The starting design is a 76-residue helical minibinder, set against a DUF411 domain-containing protein.

Target sequence: MINKYLKIAVVMLLSPAFANANEHNHADNHDVTPLELIVYKTPTCGCCKKWITHIEDKGIVAHSKDFRNIGNIKTKYGIKPNYRSCHTAVSRNGFAFEGHIPAKFIQQFLSEEHPNAIGLSVPAMPVGSPGMEVDDRFMPYNVLILFKDGTSKVYAKVKTYEEQF

Starting binder sequence: GYSPEEFEEALYNLAQQLEALLENRNLEQFEQVLRQYYFYLEYFFDNYGDEPPEEAYYFYRQFNRLLRRYRRLRRR

Predicted starting complex, target first:
């Protein structure tokens, strides 16, 4: 008897939760400046465009800059050839993000203090990385942190497609 | 879905990276990137069936050249 009335009361209480959710959906709840990246790529890079879609779906604002050759950009940010991919993204505070990096690791990295880092890299274009989806195939890969002294370390290991989200 | 042009761009970029990895003698990472190259190469050829364009054979020749150079360095 009491449990039936309690269930009815719980259903009624969900209406205030919906009202709170609607009020919480107001943009003024957070003073959030979206993360912005400048993405250097060639004009015809389709996988770069697909990666841009991925990071935008995660709330990153991407500003593409198209050049026929972006090798000088990679050199400017200290990205050695063995860490390179098809595109280079740069944050406002000067960190570089090379290749098909899952957005969550970019967001995580930028929330941390890395005084000796250049940024992150996913070298080459691993099958199944964001923007490199080929059917349901997936090649495990590492996200590397790159340091100003030319060394690197594993920042994250990506073993499954789902770990990218 | 990838277009043929997107696979060609990917193969071109991977070949450039493989060249650099050989020059730096980073053979472990060369192997990882070469497997990526081979995967895209096979998938690329499958999209053309029995009549691949000249560009496809270029990437296949590049694969064989890179593999031969790698084997020579690995035996040292």
């Amino acid at each position: 008897m009491i449990n039936k009335y309690l269930k009815i009361a719980v259903v009624m209480l969900l209406s205030p939760a919906f009202a709170n959710a609607n009020e919480h959906n107001h943009a003024d709840n957070h003073d959030v400046t979206p993360l912005e990246l400048i993405v250097y790529k060639t004009p015809t890079c389709g996988c770069c465009k697909k990666w841009i879609t991925h990071i935008e779906d995660k709330g990153i604002v991407a500003h593409s800059k198209d050049f026929r050759n972006i090798g000088n950009i990679k050199t400017k940010y200290g990205i050695k050839p063995n860490y390179r991919s098809c595109h280079t993204a740069v944050s406002r505070n000067g960190f570089a993000f090379e290749g098909h990096i899952p957005a969550k690791f970019i967001q995580q990295f930028l929330s941390e203090e890395h005084p000796n880092a250049i940024g992150l890299s996913v070298p080459a274009m691993p099958v199944g990385s964001p923007g490199m989806e080929v059917d349901d195939r997936f090649m495990p890969y590492n996200v590397l942190i790159l340091f100003k002294d030319g060394t690197s370390k594993v920042y994250a290991k990506v073993k499954t497609y789902e770990e990218q989200f | 879905g990838y277009s043929p042009e997107e696979f060609e761009e990917a193969l071109y970029n991977l070949a450039q990276q493989l060249e650099a990895l050989l020059e730096n003698r980073n053979l472990e990472q060369f192997e990882q990137v070469l497997r990526q190259y081979y995967f895209y190469l096979e998938y690329f050829f499958d999209n053309y069936g029995d009549e691949p364009p000249e560009e496809a054979y270029y990437f296949y020749r590049q694969f064989n050249r890179l593999l031969r150079r790698y084997r020579r360095l690995r035996r040292r």

The structures are computed rather than measured, and every statement about binding is a prediction drawn from a modelled interface.

The binder rests its first two helices on a site made mostly of loops. Binder Ala10, Leu14, Val33, Phe39 and Tyr40 cover a largely nonpolar stretch of the target that includes Ala124, Met125, Val127, Met132 and Val134. Around it, binder Glu6 forms a salt bridge with target Lys50, and binder Glu9 hydrogen-bonds to target Thr42. Each trial is compared with the parent sequence, meaning the best design so far, and all changes are in the binder.

Trial 1 makes Q36R and Y43R, and the variant is predicted to bind far more weakly. In the parent, Gln36 hydrogen-bonds to the backbone of target Met125 and lies against Pro126, while Tyr43 contacts target Val134 and hydrogen-bonds to Asp135. The variant cannot be placed reliably on the target, so its contacts are unknown. Burying a charge at position 36 may be costly, but the two changes cannot be judged separately. The parent stays.

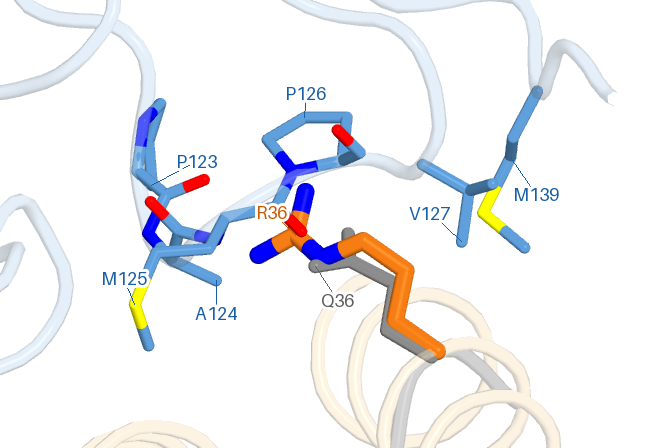
Q36R laid onto the parent's pose near target Met125 and Pro126, with the old side chain in gray, the new one in orange and target residues in blue. In every panel, a dashed line is a polar contact in that particular model; the discussion ignores those that don't recur across predictions.

Trial 2 is Y2F, and the modelled interaction gets much stronger. Tyr2, in the binder's N-terminal loop, lies against target Lys50 and Met132 and hydrogen-bonds to the backbone of Gly131 and Met132. Phe2 gives up those bonds and sits against Met132 and Val134. The only chemical difference is a hydroxyl, so the ring probably settles better among these nonpolar side chains when it has no polar group to satisfy. Y2F is carried forward.

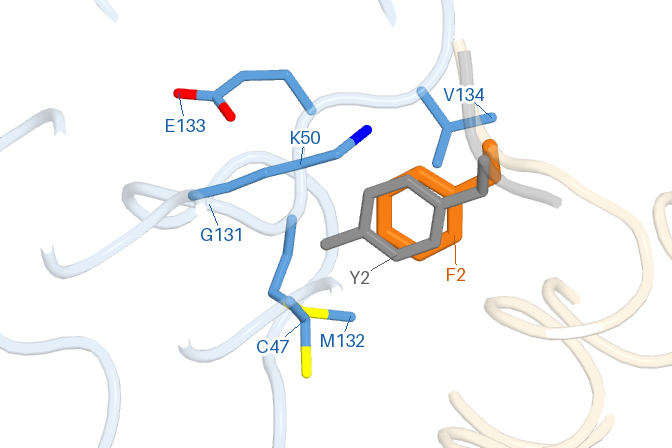
Y2F beside target Lys50, Gly131, Met132 and Val134.

Trial 3 pairs E6Q with Q29E, which is predicted to impair binding. Glu6, in the first helix, loses its salt bridge to target Lys50, and neutral Gln6 only grazes Gly46 and Cys47. The backbone hydrogen bond from binder Gly1 to that lysine also goes. In the second helix, Gln29 was by now only brushing target Asn82 and Pro123, and Glu29 finds no lasting partner. The lost polar contacts may contribute, as may the new charge at 29. Neither change is kept.

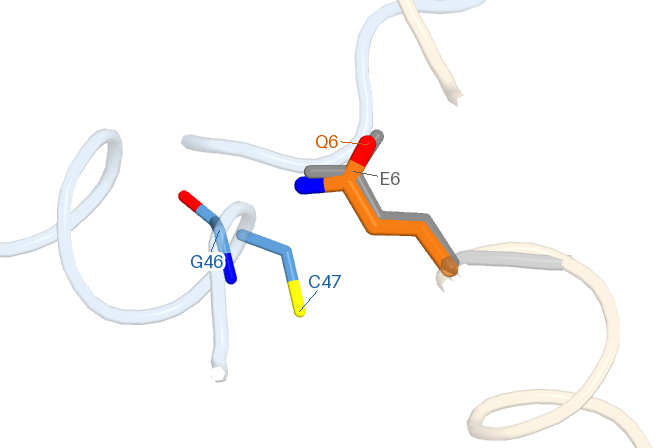
E6Q near target Gly46 and Cys47, with the parent laid onto the new pose.

With A10I and Q36Y in trial 4, the design is predicted to bind more tightly. Ala10 contacts target Met125, and the larger Ile10 reaches Met132 as well. Tyr36 gives up the glutamine's backbone hydrogen bond but spreads across target Ala124, Met125, Pro126 and Met139. Both changes plausibly bury more nonpolar surface, though neither is tested alone.

Elsewhere, binder Phe2 gains contact with target Cys47 and Lys50, and binder Glu9 hydrogen-bonds to target Thr44. Binder Gly1 and Glu6 lose their bonds to Lys50, so a design can advance without that salt bridge. Both changes join the parent sequence.

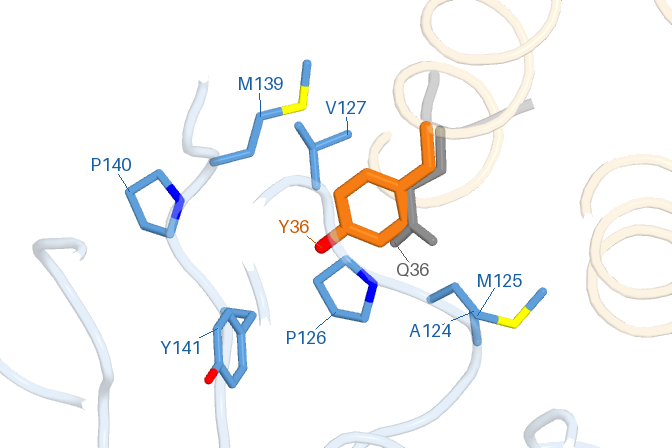
Q36Y among target Ala124, Met125, Pro126, Val127 and Met139.

Trial 5, G1L, leaves predicted binding about the same. Gly1 makes only glancing contact with target Lys50, and Leu1 does no more. A nonpolar side chain seems to add little at a chain end where it has nothing to nestle into. Gly1 remains.

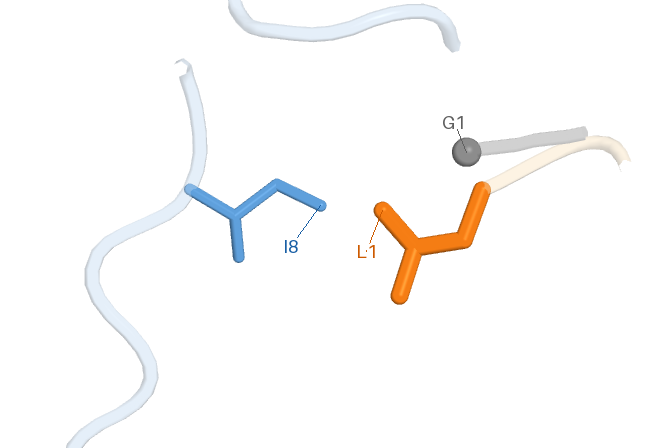
G1L with target Ile8, the parent laid onto the new pose.

In trial 6, F39Y makes no appreciable difference to the modelled interaction. Phe39, in the second helix, lies against target Val127, Val134, Arg137 and Met139. Tyr39 loses Met139, keeps the others and hydrogen-bonds to Asp135, while binder Phe7 comes into contact with target Val134. The new bond may simply offset the lost packing and the cost of taking a hydroxyl out of water. Phe39 is retained.

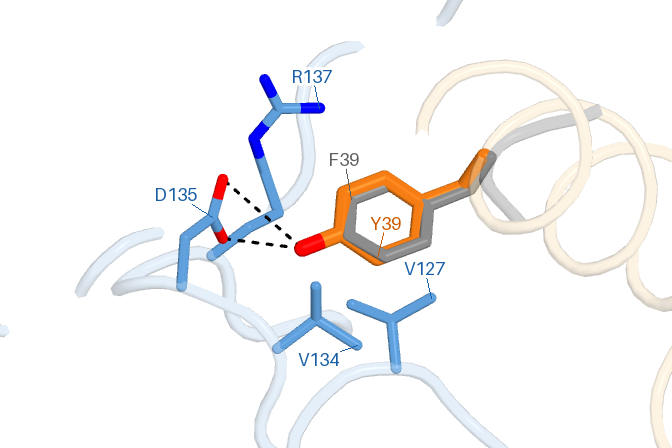
F39Y near target Val127, Val134, Asp135 and Arg137, with the parent laid onto the new pose.

Trial 7 combines V33Q and Y36V, and the modelled interaction gets much weaker. Val33 sits against target Ala124, whereas polar Gln33 only skims Pro123 and Ala124. Val36 is much shorter than tyrosine and makes only faint contact with target Met125, Pro126, Val127 and Met139. Together the changes appear to loosen the second helix's hold on the nonpolar stretch, and both are dropped.

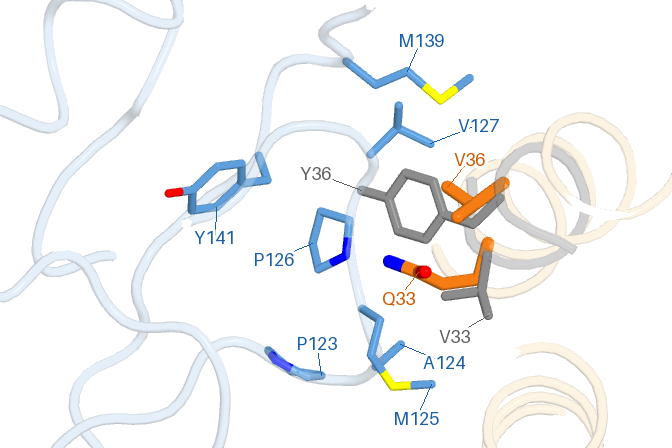
Y36V and V33Q facing the target loop from Pro123 to Val127, and Met139.

Trial 8 introduces Y36P and Y43H, and the variant is predicted to bind more weakly. Of the tyrosine's target partners, Pro36 keeps only Met139, and proline can also strain a helix because it lacks a backbone amide hydrogen. His43 preserves the contact with target Val134 and the hydrogen bond to Asp135, which makes position 36 the likelier cause. New hydrogen bonds, from binder Gln17 to the backbone of target Ala124 and from binder Gln29 to target Asn82, do not appear to compensate. The parent is unchanged.

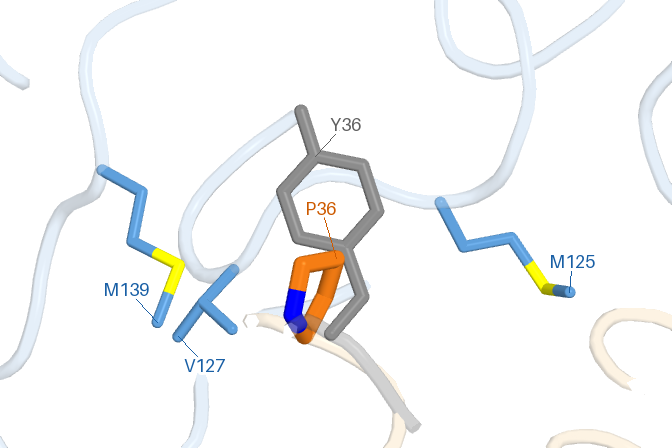
Y36P near target Met125, Val127 and Met139, with the parent laid onto the new pose.

Q17V and L21M, the changes of trial 9, are predicted to improve binding. Both lie in the first helix. Gln17 contacts target Ala124, while Val17 rests against Arg84. Leu21 hardly reaches target Asn82, but the longer, more flexible Met21 settles against it. Binder Ala20 also meets Asn82, and binder Gln32 hydrogen-bonds to the backbone of target Pro140. This end of the helix seems to seat more closely, although the gain belongs to the pair. Both are carried forward.

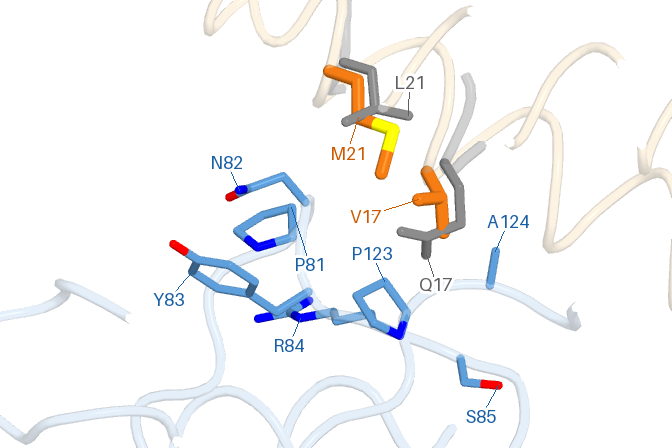
Q17V and L21M beside target Asn82, Arg84 and Ala124.

Trial 10 is Y43K, and predicted binding holds about level. Like the tyrosine, Lys43 lies against target Val134 and Asp135, but it forms a salt bridge to Asp135 in place of the hydrogen bond. Its hydrocarbon stem and charged tip seem to do the work of the ring and hydroxyl. A positive charge is thus tolerated here, which casts more suspicion on Arg36 in trial 1. Tyr43 stays.

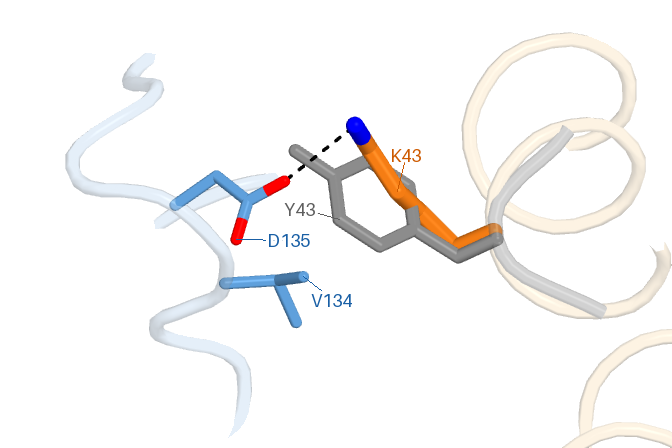
Y43K next to target Val134 and Asp135.

For M21T in trial 11, the modelled interaction is essentially unchanged. The short Thr21 keeps little of the methionine's contact with target Asn82, and binder Gln32 loses its bond to target Pro140. In exchange, binder Asn13 meets target Met125, binder Val17 meets target Ala124, and binder Gln29 hydrogen-bonds to the backbone of target Asn82. These shifts may balance out, suggesting that methionine is not essential. The parent keeps Met21.

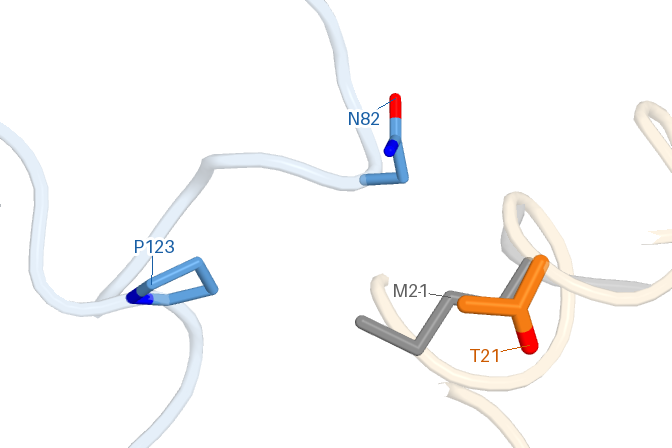
M21T near target Asn82 and Pro123.

Trial 12 makes Q29M and F45K, with no clear effect on predicted binding. Gln29 has no persistent partner in this parent, whereas Met29 lies against target Tyr83 and Pro123. Position 45 stays off the target with either residue. Binder Asn24 trades its hydrogen bond to target Asn82 for simple contact, and binder Tyr40 bonds to the backbone of target Val127. Binder Asn13 and Tyr36 lose touch with target Cys86 and Ala124, respectively. Gains and losses may cancel, and neither change is adopted.

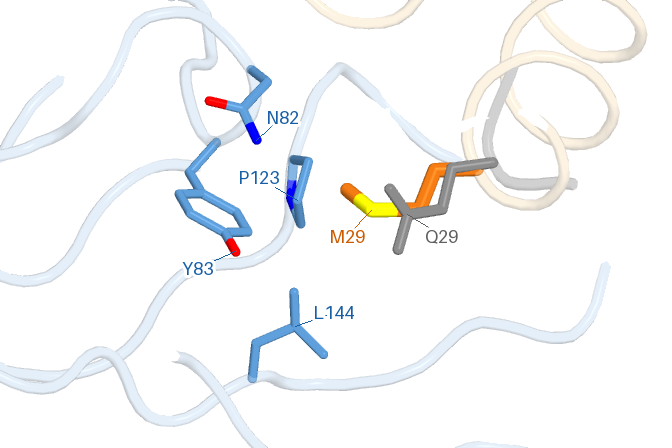
Q29M among target Asn82, Tyr83, Pro123 and Leu144.

Trial 13, F44L, is predicted to bind about as well as the parent. Neither side chain at this second-helix position makes sustained contact with the target, which likely explains the indifference. Binder Glu9 loses contact with target Cys45 at no evident cost. Phe44 remains.

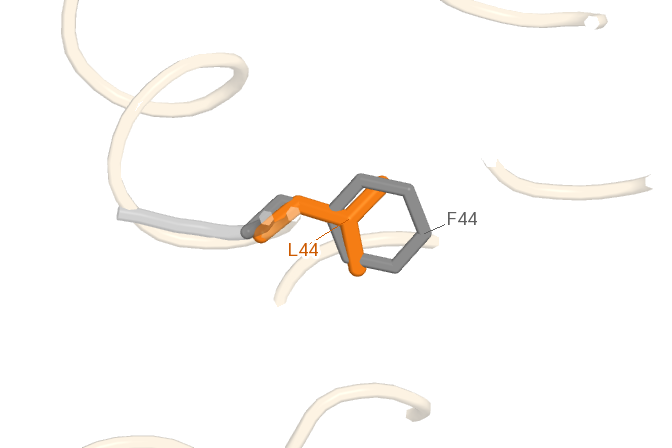
F44L, with no target residue close enough to be drawn.

Under E9D and M21Y in trial 14, the modelled interaction gets weaker. Glu9 hydrogen-bonds to target Thr42 and Thr44 and lies against Cys45, but Asp9, a methylene shorter, keeps only the bond to Thr44. Tyr21 contacts target Asn82 and bonds to its backbone, while binder Ala20 and Asn24 lose their hold on that residue and binder Gln32 releases target Pro140. Binder Asn13 and Val17 gain contact with target Met125 and Ala124, respectively. Shorter reach at 9, crowding at 21 or both could be responsible. The changes are discarded.

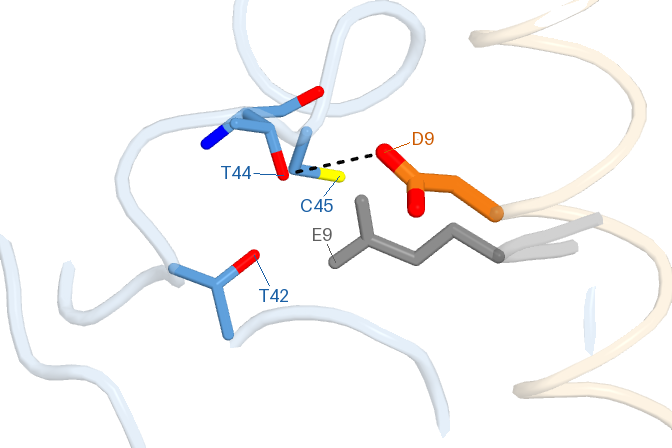
E9D facing target Thr42, Thr44 and Cys45.

Trial 15 is E55D, and predicted binding scarcely moves. The position lies in the third helix, where neither acid engages the target, and the charge is conserved. The parent sequence stays.

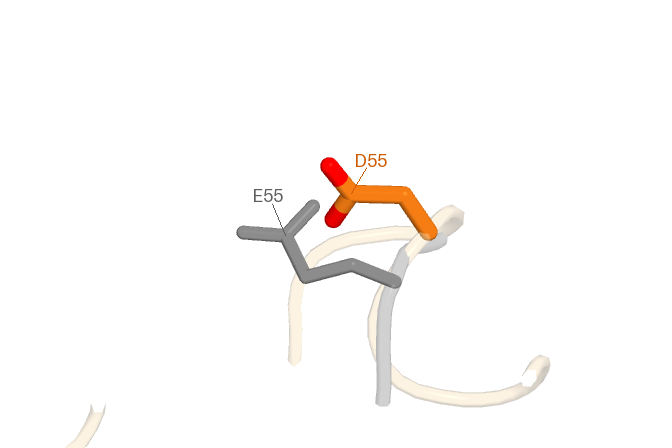
E55D, with no target residue near enough to be shown.

The best design overall comes from trial 9. It carries Y2F, A10I, Q17V, L21M and Q36Y, has a confidently modelled interface, and is predicted to bind far more tightly than the starting design.

Final binder sequence: GFSPEEFEEILYNLAQVLEAMLENRNLEQFEQVLRYYYFYLEYFFDNYGDEPPEEAYYFYRQFNRLLRRYRRLRRR

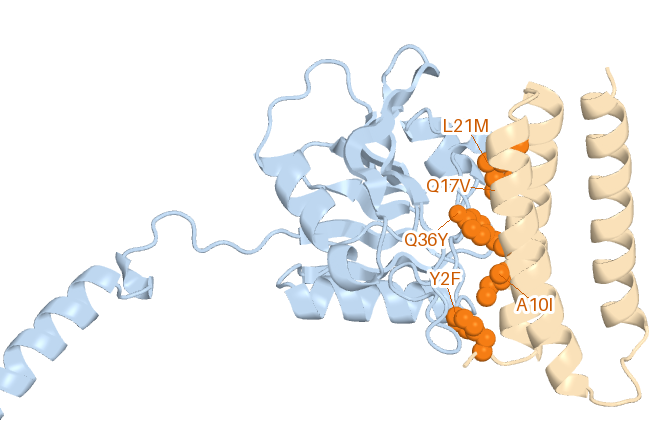
The final complex, with the target in pale blue, the binder in pale orange and the side chains that differ from the start as orange spheres.

The predictions favor a binder that covers the target's nonpolar loop residues, from Ala124 to Val127 along with Met132, Val134 and Met139. The clearest single preference is for phenylalanine over tyrosine at binder position 2. Aliphatic side chains at 10, 14 and 33 and aromatic rings at 36, 39 and 40 complete this core, with phenylalanine or tyrosine serving equally at 39.

Around the core, the models favor a glutamate at binder position 9 that reaches target Thr42 and Thr44, and valine at 17 with methionine or threonine at 21, near target Arg84 and Asn82. At binder position 43, tyrosine or lysine can both touch target Val134 and bond to Asp135. The changes tried at 1, 44 and 55 offer no predicted gain.

Arginine, valine and proline at 36 are best avoided, as are the pairs E6Q with Q29E and E9D with M21Y, though each of these changes was tested only alongside another. An added hydrogen bond or salt bridge does not by itself promise tighter predicted binding, and the gains here coincide mainly with closer packing.